Single edits to a nanobody against a bacterial maturase-domain protein

The target was a bacterial group II intron maturase-specific domain-containing protein, with the sequence: MKDPGSSFDFLGFTFRFDRSLYGAGRYLNIVPSAKSLKRARERIHALTIRRIQKPVEEVIDHVNRFLIGWGNYFSFGYPKVSFKTLDWYVQTRFSRFMRTRSHRHCRHLAGASLYRALMSKGLVYLHKRAVNSL

The starting binder was a nanobody (VHH), with the sequence: QVQLQESGGGSVQAGGSLTLSCAASGYTSSILIMGWFRQAPGKENEGVAAISRSGGSTTYADSVKGRFTISRDNAKDTVYLRMNSLKPEDTAIYYCASKVRNTMTGTTYQYWGQGTQVTVSS

Backbone model:
């Protein structure tokens, strides 16, 4: 593409030549752009605003619909790190959502306990899907 | 891009049967494998069954062997999961996913459906 370290954005992706971890050559690294990640976080924020008066299950359903669509679009290239980043942001938003609402089934949950509770309610984690095999 | 749509979910009693369908659309000529995954309450997403483009190679999770059958209608770009002898442990959201031909991907399955609920009562 360009000189080493060069990059450009196109169609929501960042294209960059990076060094191969397993060889002497370089490869074309394709990831979701910083702007795409920012827009995804803004959308997730909007879906999880603290003053929303919806059951947590409905909020999870709306977040899942967005995550599946975003993940499908960005599965081209090497999105795994970006998927982890977005999944962590989603969990942070639900931590805030639960704290401010004092939802009785999820109040006081953090870290691993929150992770298990959200998974039990069906929250999609993009990075888990990126590594699944059968 | 590929779009996947699941159907056929519902509620049944233990011992019952259901058949799930997954219709693929878009750039379906790129599909190499179609698979079914499920997310049960409190559990991570797990693979259930997969079938190759030709239909000649199938793979099943140990927990469903002998009870579930995956098949495909090549003319319709549709994959089926026949689920017999259902158990309460099979209760989950079932997702269809596709692995596509792509030299520029770091993921195993690239496209996922929105899911269909299967509920098995005692």
């Amino acid at each position: 593409m360009k000189d080493p370290g060069s990059s450009f954005d196109f169609l929501g992706f960042t294209f960059r030549f990076d060094r191969s971890l397993y060889g002497a050559g370089r490869y074309l690294n394709i990831v979701p752009s910083a702007k795409s990640l920012k827009r995804a976080r803004e959308r997730i924020h909007a879906l999880t605003i603290r003053r929303i008066q919806k059951p947590v299950e409905e909020v999870i359903d709306h977040v899942n619909r967005f995550l599946i669509g975003w993940g499908n679009y960005f599965s081209f290239g090497y999105p795994k790190v970006s998927f982890k980043t977005l999944d962590w942001y989603v969990q942070t938003r639900f931590s805030r959502f639960m704290r401010t609402r004092s939802h009785r089934h999820c109040r006081h949950l953090a870290g691993a306990s929150l992770y298990r509770a959200l998974m039990s309610k069906g929250l999609v984690y993009l990075h888990k899907r990126a590594v699944n095999s059968l | 891009q590929v779009q996947l749509q699941e159907s056929g979910g519902g509620s049944v009693q233990a011992g019952g049967s259901l058949t799930l369908s997954c219709a693929a659309s878009g750039y379906t000529s790129s599909i190499l494998i179609m698979g079914w995954f499920r997310q049960a309450p409190g559990k991570e997403n797990e693979g259930v069954a997969a079938i190759s483009r030709s239909g000649g190679s199938t793979t099943y999770a140990d927990s469903v062997k002998g009870r579930f059958t995956i098949s495909r209608d090549n003319a319709k770009d549709t994959v089926y999961l026949r689920m017999n002898s259902l158990k309460p442990e099979d209760t989950a959201i079932y997702y269809c996913a596709s692995k596509v031909r792509n030299t520029m991907t770091g993921t195993t399955y690239q496209y996922w459906g929105q899911g269909t609920q299967v509920t098995v009562s005692s």

The site included a target loop from Ser75 to Tyr78, flanked by the helical residues Asn72, Pro79 and Lys80, and a C-terminal stretch from Tyr115 to Leu134. The nanobody's CDR3 lay along the loop, its CDR2 met Leu134, and its framework reached Met119, Lys128 and Arg129. Residues are numbered sequentially along each chain, without an antibody numbering scheme. All structures and binding effects described here were computed and would need confirmation by experiment.

The first mutant changed Gly106 to Glu in CDR3, and in the modelled complex it bound more favorably than the starting design. Glycine had offered only a main-chain hydrogen bond to target Gly77. Glutamate kept that bond, rested against Tyr78, Pro79 and Lys80, and formed hydrogen bonds with Lys80, while binder Thr107 gained one to the backbone of target Ser75. A long polar side chain apparently made use of surface that glycine had left uncovered. This mutant became the baseline, the design on which further edits were made.

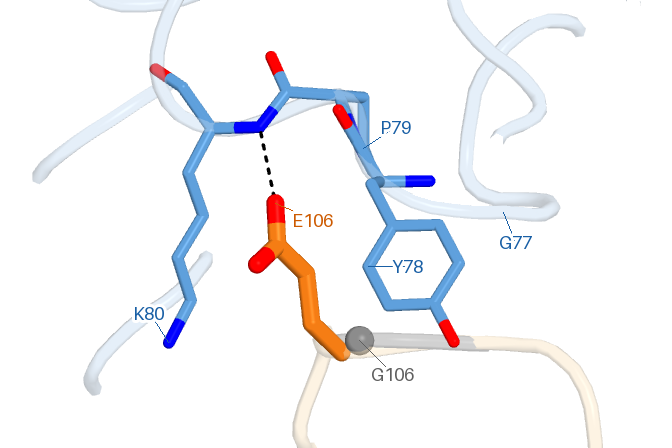
Gly106 to Glu beside target Gly77, Tyr78, Pro79 and Lys80, with the old residue in gray, the new side chain in orange and the target residues in blue. The close-ups each come from a single predicted structure, whose polar contacts are dashed; a bond that most other predictions lack is treated as absent in the text.

After the edit of Tyr111 to Lys, also in CDR3, predicted binding was greatly reduced. The tyrosine had lain against target Asn72, whereas the mutant could not be placed reliably on the target. A flexible, charged chain was probably a poor substitute for the flat ring.

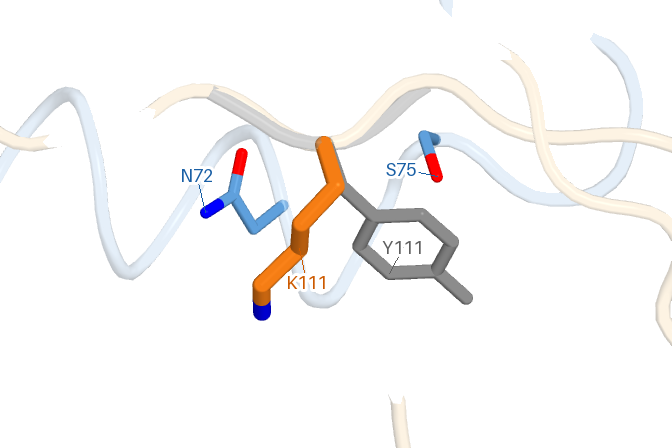
Tyr111 to Lys, overlaid on the baseline pose, with target Asn72 and Ser75.

Changing Tyr109 to Leu in CDR3 was a large setback for computed binding. Tyr109 had only grazed target Leu134, yet its replacement left no dependable model of the complex. So slight a contact did not explain the loss.

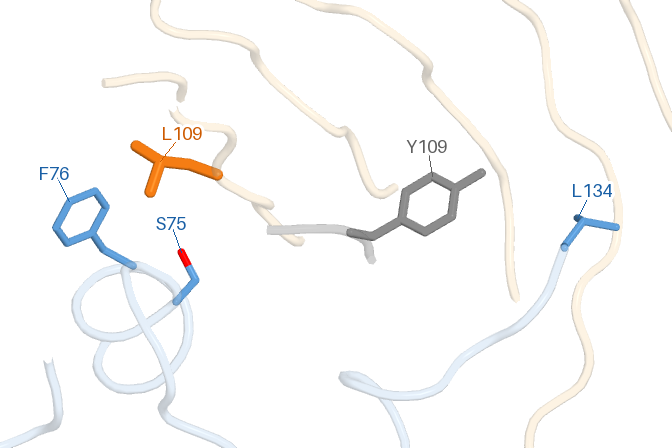
Tyr109 to Leu on the baseline pose, near target Ser75, Phe76 and Leu134.

With Tyr111 changed to Thr, the nanobody was predicted to bind far less favorably than the baseline. No trustworthy binding position emerged. Threonine retains a hydroxyl group, but on a short, branched side chain that may not have covered target Asn72 as the ring had.

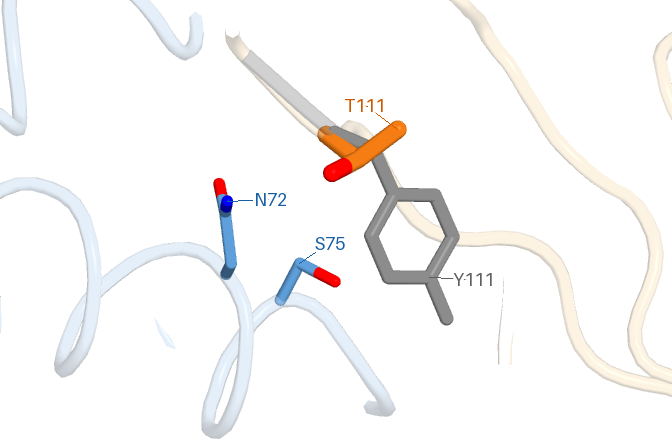
Tyr111 to Thr, shown in the baseline pose beside target Asn72 and Ser75.

Following the edit of Glu106 to Leu, modelled binding fell sharply. Leucine still touched target Tyr78, but the contacts with Pro79 and Lys80 and the main-chain bond to Gly77 disappeared. Binder Thr107 also lost its bond to Ser75, and a contact gained between framework Gln114 and target Arg65 did not compensate. Bulk alone therefore seemed insufficient at position 106, where glutamate's ability to accept a hydrogen bond from the target backbone probably helped to seat CDR3.

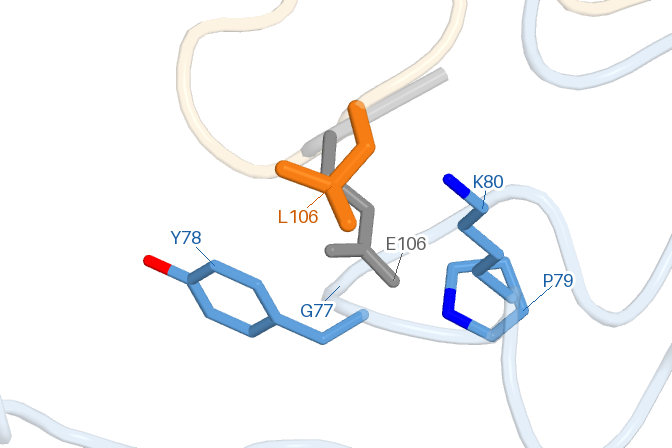
Glu106 to Leu, with target Gly77, Tyr78, Pro79 and Lys80.

Introduced into the baseline, Tyr111 to Leu was a severe setback for predicted binding. The packing against target Asn72 gave way to a complex of uncertain arrangement. Leucine is sizeable and nonpolar but not planar, which suggested that hydrophobicity alone could not stand in for tyrosine.

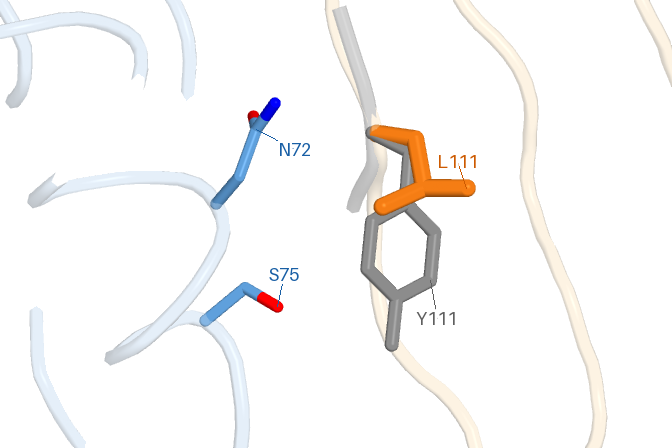
Tyr111 to Leu, superimposed on the baseline pose near target Asn72 and Ser75.

In CDR2, changing Thr59 to Ile gave a mutant that bound far less favorably than the baseline in the calculations. Thr59 had rested against target Leu134. Isoleucine might seem a natural partner for a leucine, but the mutant had no well-defined placement. Either the added bulk or the missing hydroxyl could have been responsible.

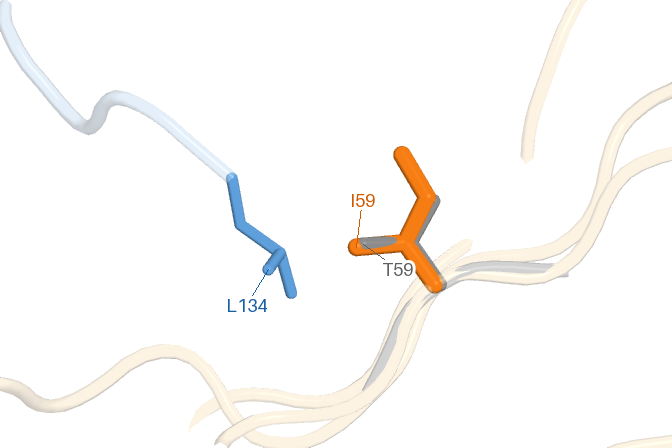
Thr59 to Ile on the baseline pose, beside target Leu134.

Binding after the edit of Tyr109 to Pro was predicted to be much weaker. No reliable structure was available to compare with the tyrosine's glancing contact on target Leu134. Proline removes the phenolic side chain and also restricts the backbone, and either change might have altered the shape of CDR3.

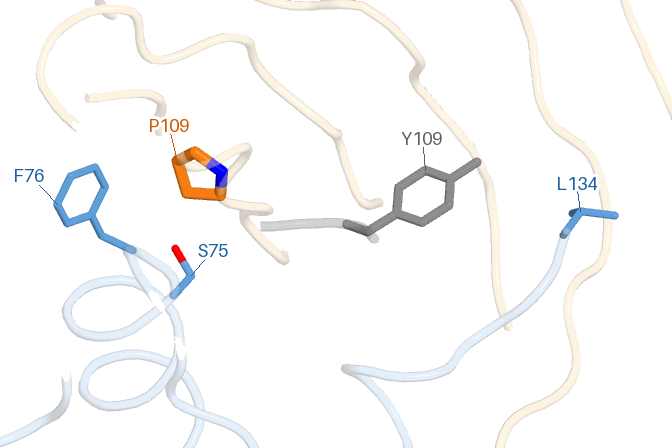
Tyr109 to Pro, overlaid on the baseline pose, with target Ser75, Phe76 and Leu134.

The CDR2 edit Ala50 to Val was a major setback for modelled binding. The alanine had sat against target Leu134, and with valine the nanobody's position became uncertain. Valine adds just two methyl groups, so there may have been little spare room around this residue.

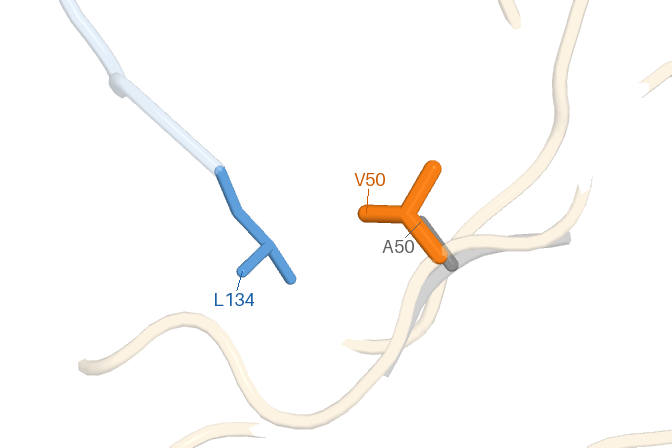
Ala50 to Val, shown in the baseline pose with target Leu134.

The mutant carrying Tyr111 to Val was computed to bind far less favorably than the baseline. It gave no credible complex, as with lysine, threonine and leucine at this position. Charged, polar and aliphatic replacements had now fared alike, pointing to the loss of the tyrosine beside target Asn72 as the likely common cause.

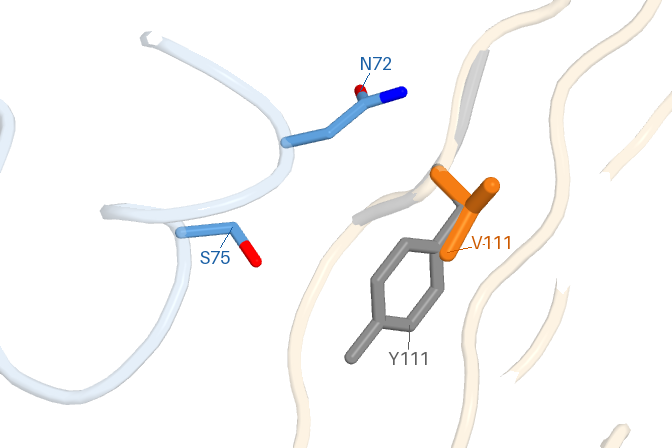
Tyr111 to Val on the baseline pose, next to target Asn72 and Ser75.

When Tyr109 was changed to Glu, predicted binding dropped steeply. Again the nanobody could not be positioned with confidence, and the tyrosine's faint contact with target Leu134 offered no explanation. The new charge was unlikely to be the whole reason, since uncharged leucine and proline had also been costly.

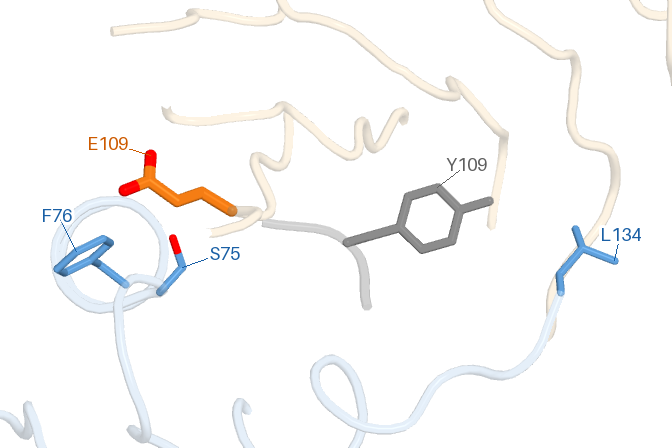
Tyr109 to Glu, superimposed on the baseline pose near target Ser75, Phe76 and Leu134.

Changing Met104 to His in CDR3 was an improvement for predicted binding. In the baseline, methionine had leaned on target Phe76 and shared a main-chain hydrogen bond with Gly77. Histidine preserved that bond, packed instead against Leu28, Ile30 and Tyr78, and formed a hydrogen bond to the backbone of Leu28, in a target strand. Binder Thr105 now covered Phe76, and the backbone of framework Asn45 bonded to target Asn132. The imidazole ring probably suited this spot because it combines a flat packing surface with a hydrogen-bonding nitrogen. The mutant, carrying both His104 and Glu106, became the baseline.

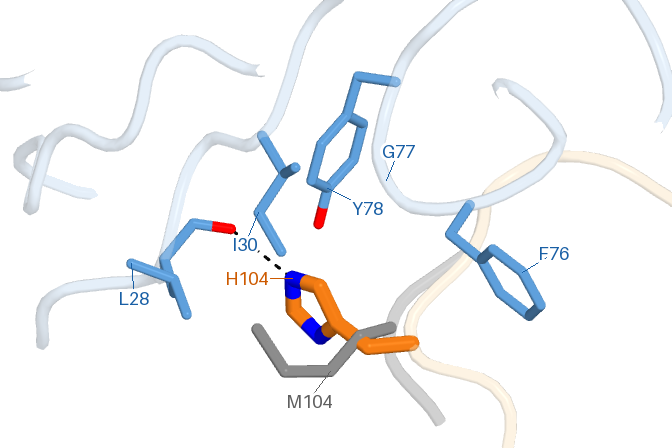
Met104 to His among target Leu28, Ile30, Phe76, Gly77 and Tyr78.

In the modelled complex, the Thr59 to Met mutant bound far less favorably than this baseline. The nanobody shifted on the target, and residue 59 met Leu11 in place of Leu134. The framework lost the hydrogen bonds from Gly42 to target Ser120 and from Asn45 to target Asn132, along with the packing of Tyr95 on target Arg129. Taken with the isoleucine result, this suggested that a larger, nonpolar residue at position 59 fitted poorly in the original arrangement.

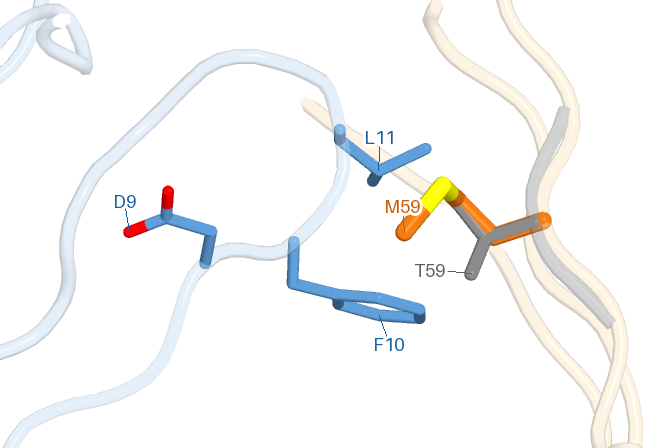
Thr59 to Met, with the earlier binder laid onto the new pose, near target Asp9, Phe10 and Leu11.

After the edit of Glu106 to Gly, which restored the starting residue, computed binding was greatly reduced. Glycine made a hydrogen bond to target Lys80 through its backbone, but the bond to Gly77 and the packing on Tyr78, Pro79 and Lys80 were gone. Binder His104, although unedited, lost its hydrogen bond to Leu28 and its packing on Leu28 and Ile30. The histidine's contacts thus appeared to depend on Glu106 holding the loop in place.

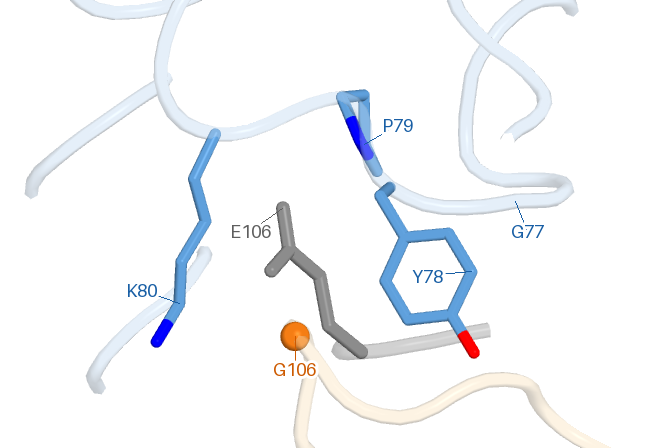
Glu106 to Gly, beside target Gly77, Tyr78, Pro79 and Lys80.

Introduced into the baseline, Tyr109 to Phe was a large setback for predicted binding. The tyrosine had only brushed target Asn132 and Leu134, yet removing its hydroxyl alone left the complex without a reliable pose. The target contacts did not account for this. One possibility, consistent with every replacement tried here, was that the hydroxyl helped to support the conformation of CDR3 within the nanobody.

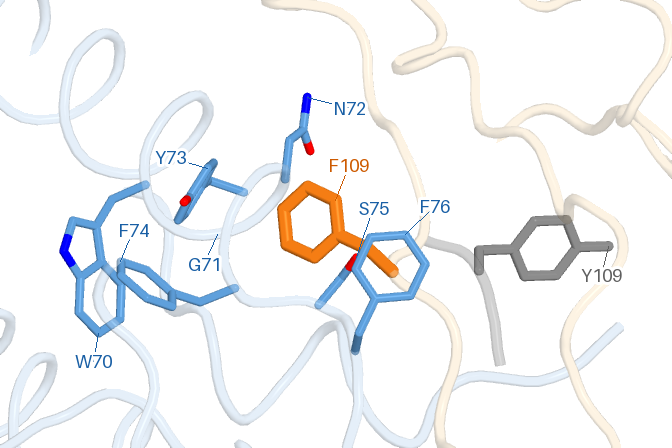
Tyr109 to Phe on the baseline pose, with the target segment from Trp70 to Phe76.

The best design overall combined Gly106 to Glu with Met104 to His. It was predicted to bind far more favorably than the starting nanobody, through a confidently modelled interface, and had the sequence: QVQLQESGGGSVQAGGSLTLSCAASGYTSSILIMGWFRQAPGKENEGVAAISRSGGSTTYADSVKGRFTISRDNAKDTVYLRMNSLKPEDTAIYYCASKVRNTHTETTYQYWGQGTQVTVSS

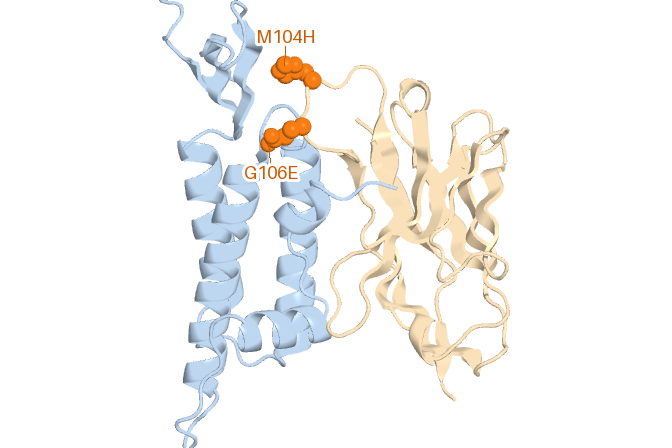
The whole final complex, with the target in pale blue, the binder in pale orange and the edited side chains, His104 and Glu106, as orange spheres.

Overall, the predictions favored a binder whose CDR3 followed the target from Ser75 to Lys80, using side chains that could both pack and form hydrogen bonds to the target backbone. Histidine filled this role at position 104, reaching Leu28, and glutamate at position 106, reaching Lys80, while Thr105, Thr107 and Thr108 added backbone bonds of their own. The framework supplied another patch, with Gln39 bonded to the backbone of target Met119 and Leu123, Glu44 forming a salt bridge with Lys128, and Tyr95 and Trp112 lying against Arg129. Neither these framework residues nor the CDR3 threonines were varied, so their requirements remained untested.

The predictions also favored keeping tyrosine at binder position 111, against target Asn72 and Phe76, and at position 109, despite its minimal contact, together with the small Ala50 and Thr59 beside target Leu134. They argued against glycine or leucine at 106, against larger nonpolar residues at 50 or 59, and against replacing either tyrosine, even by phenylalanine at 109.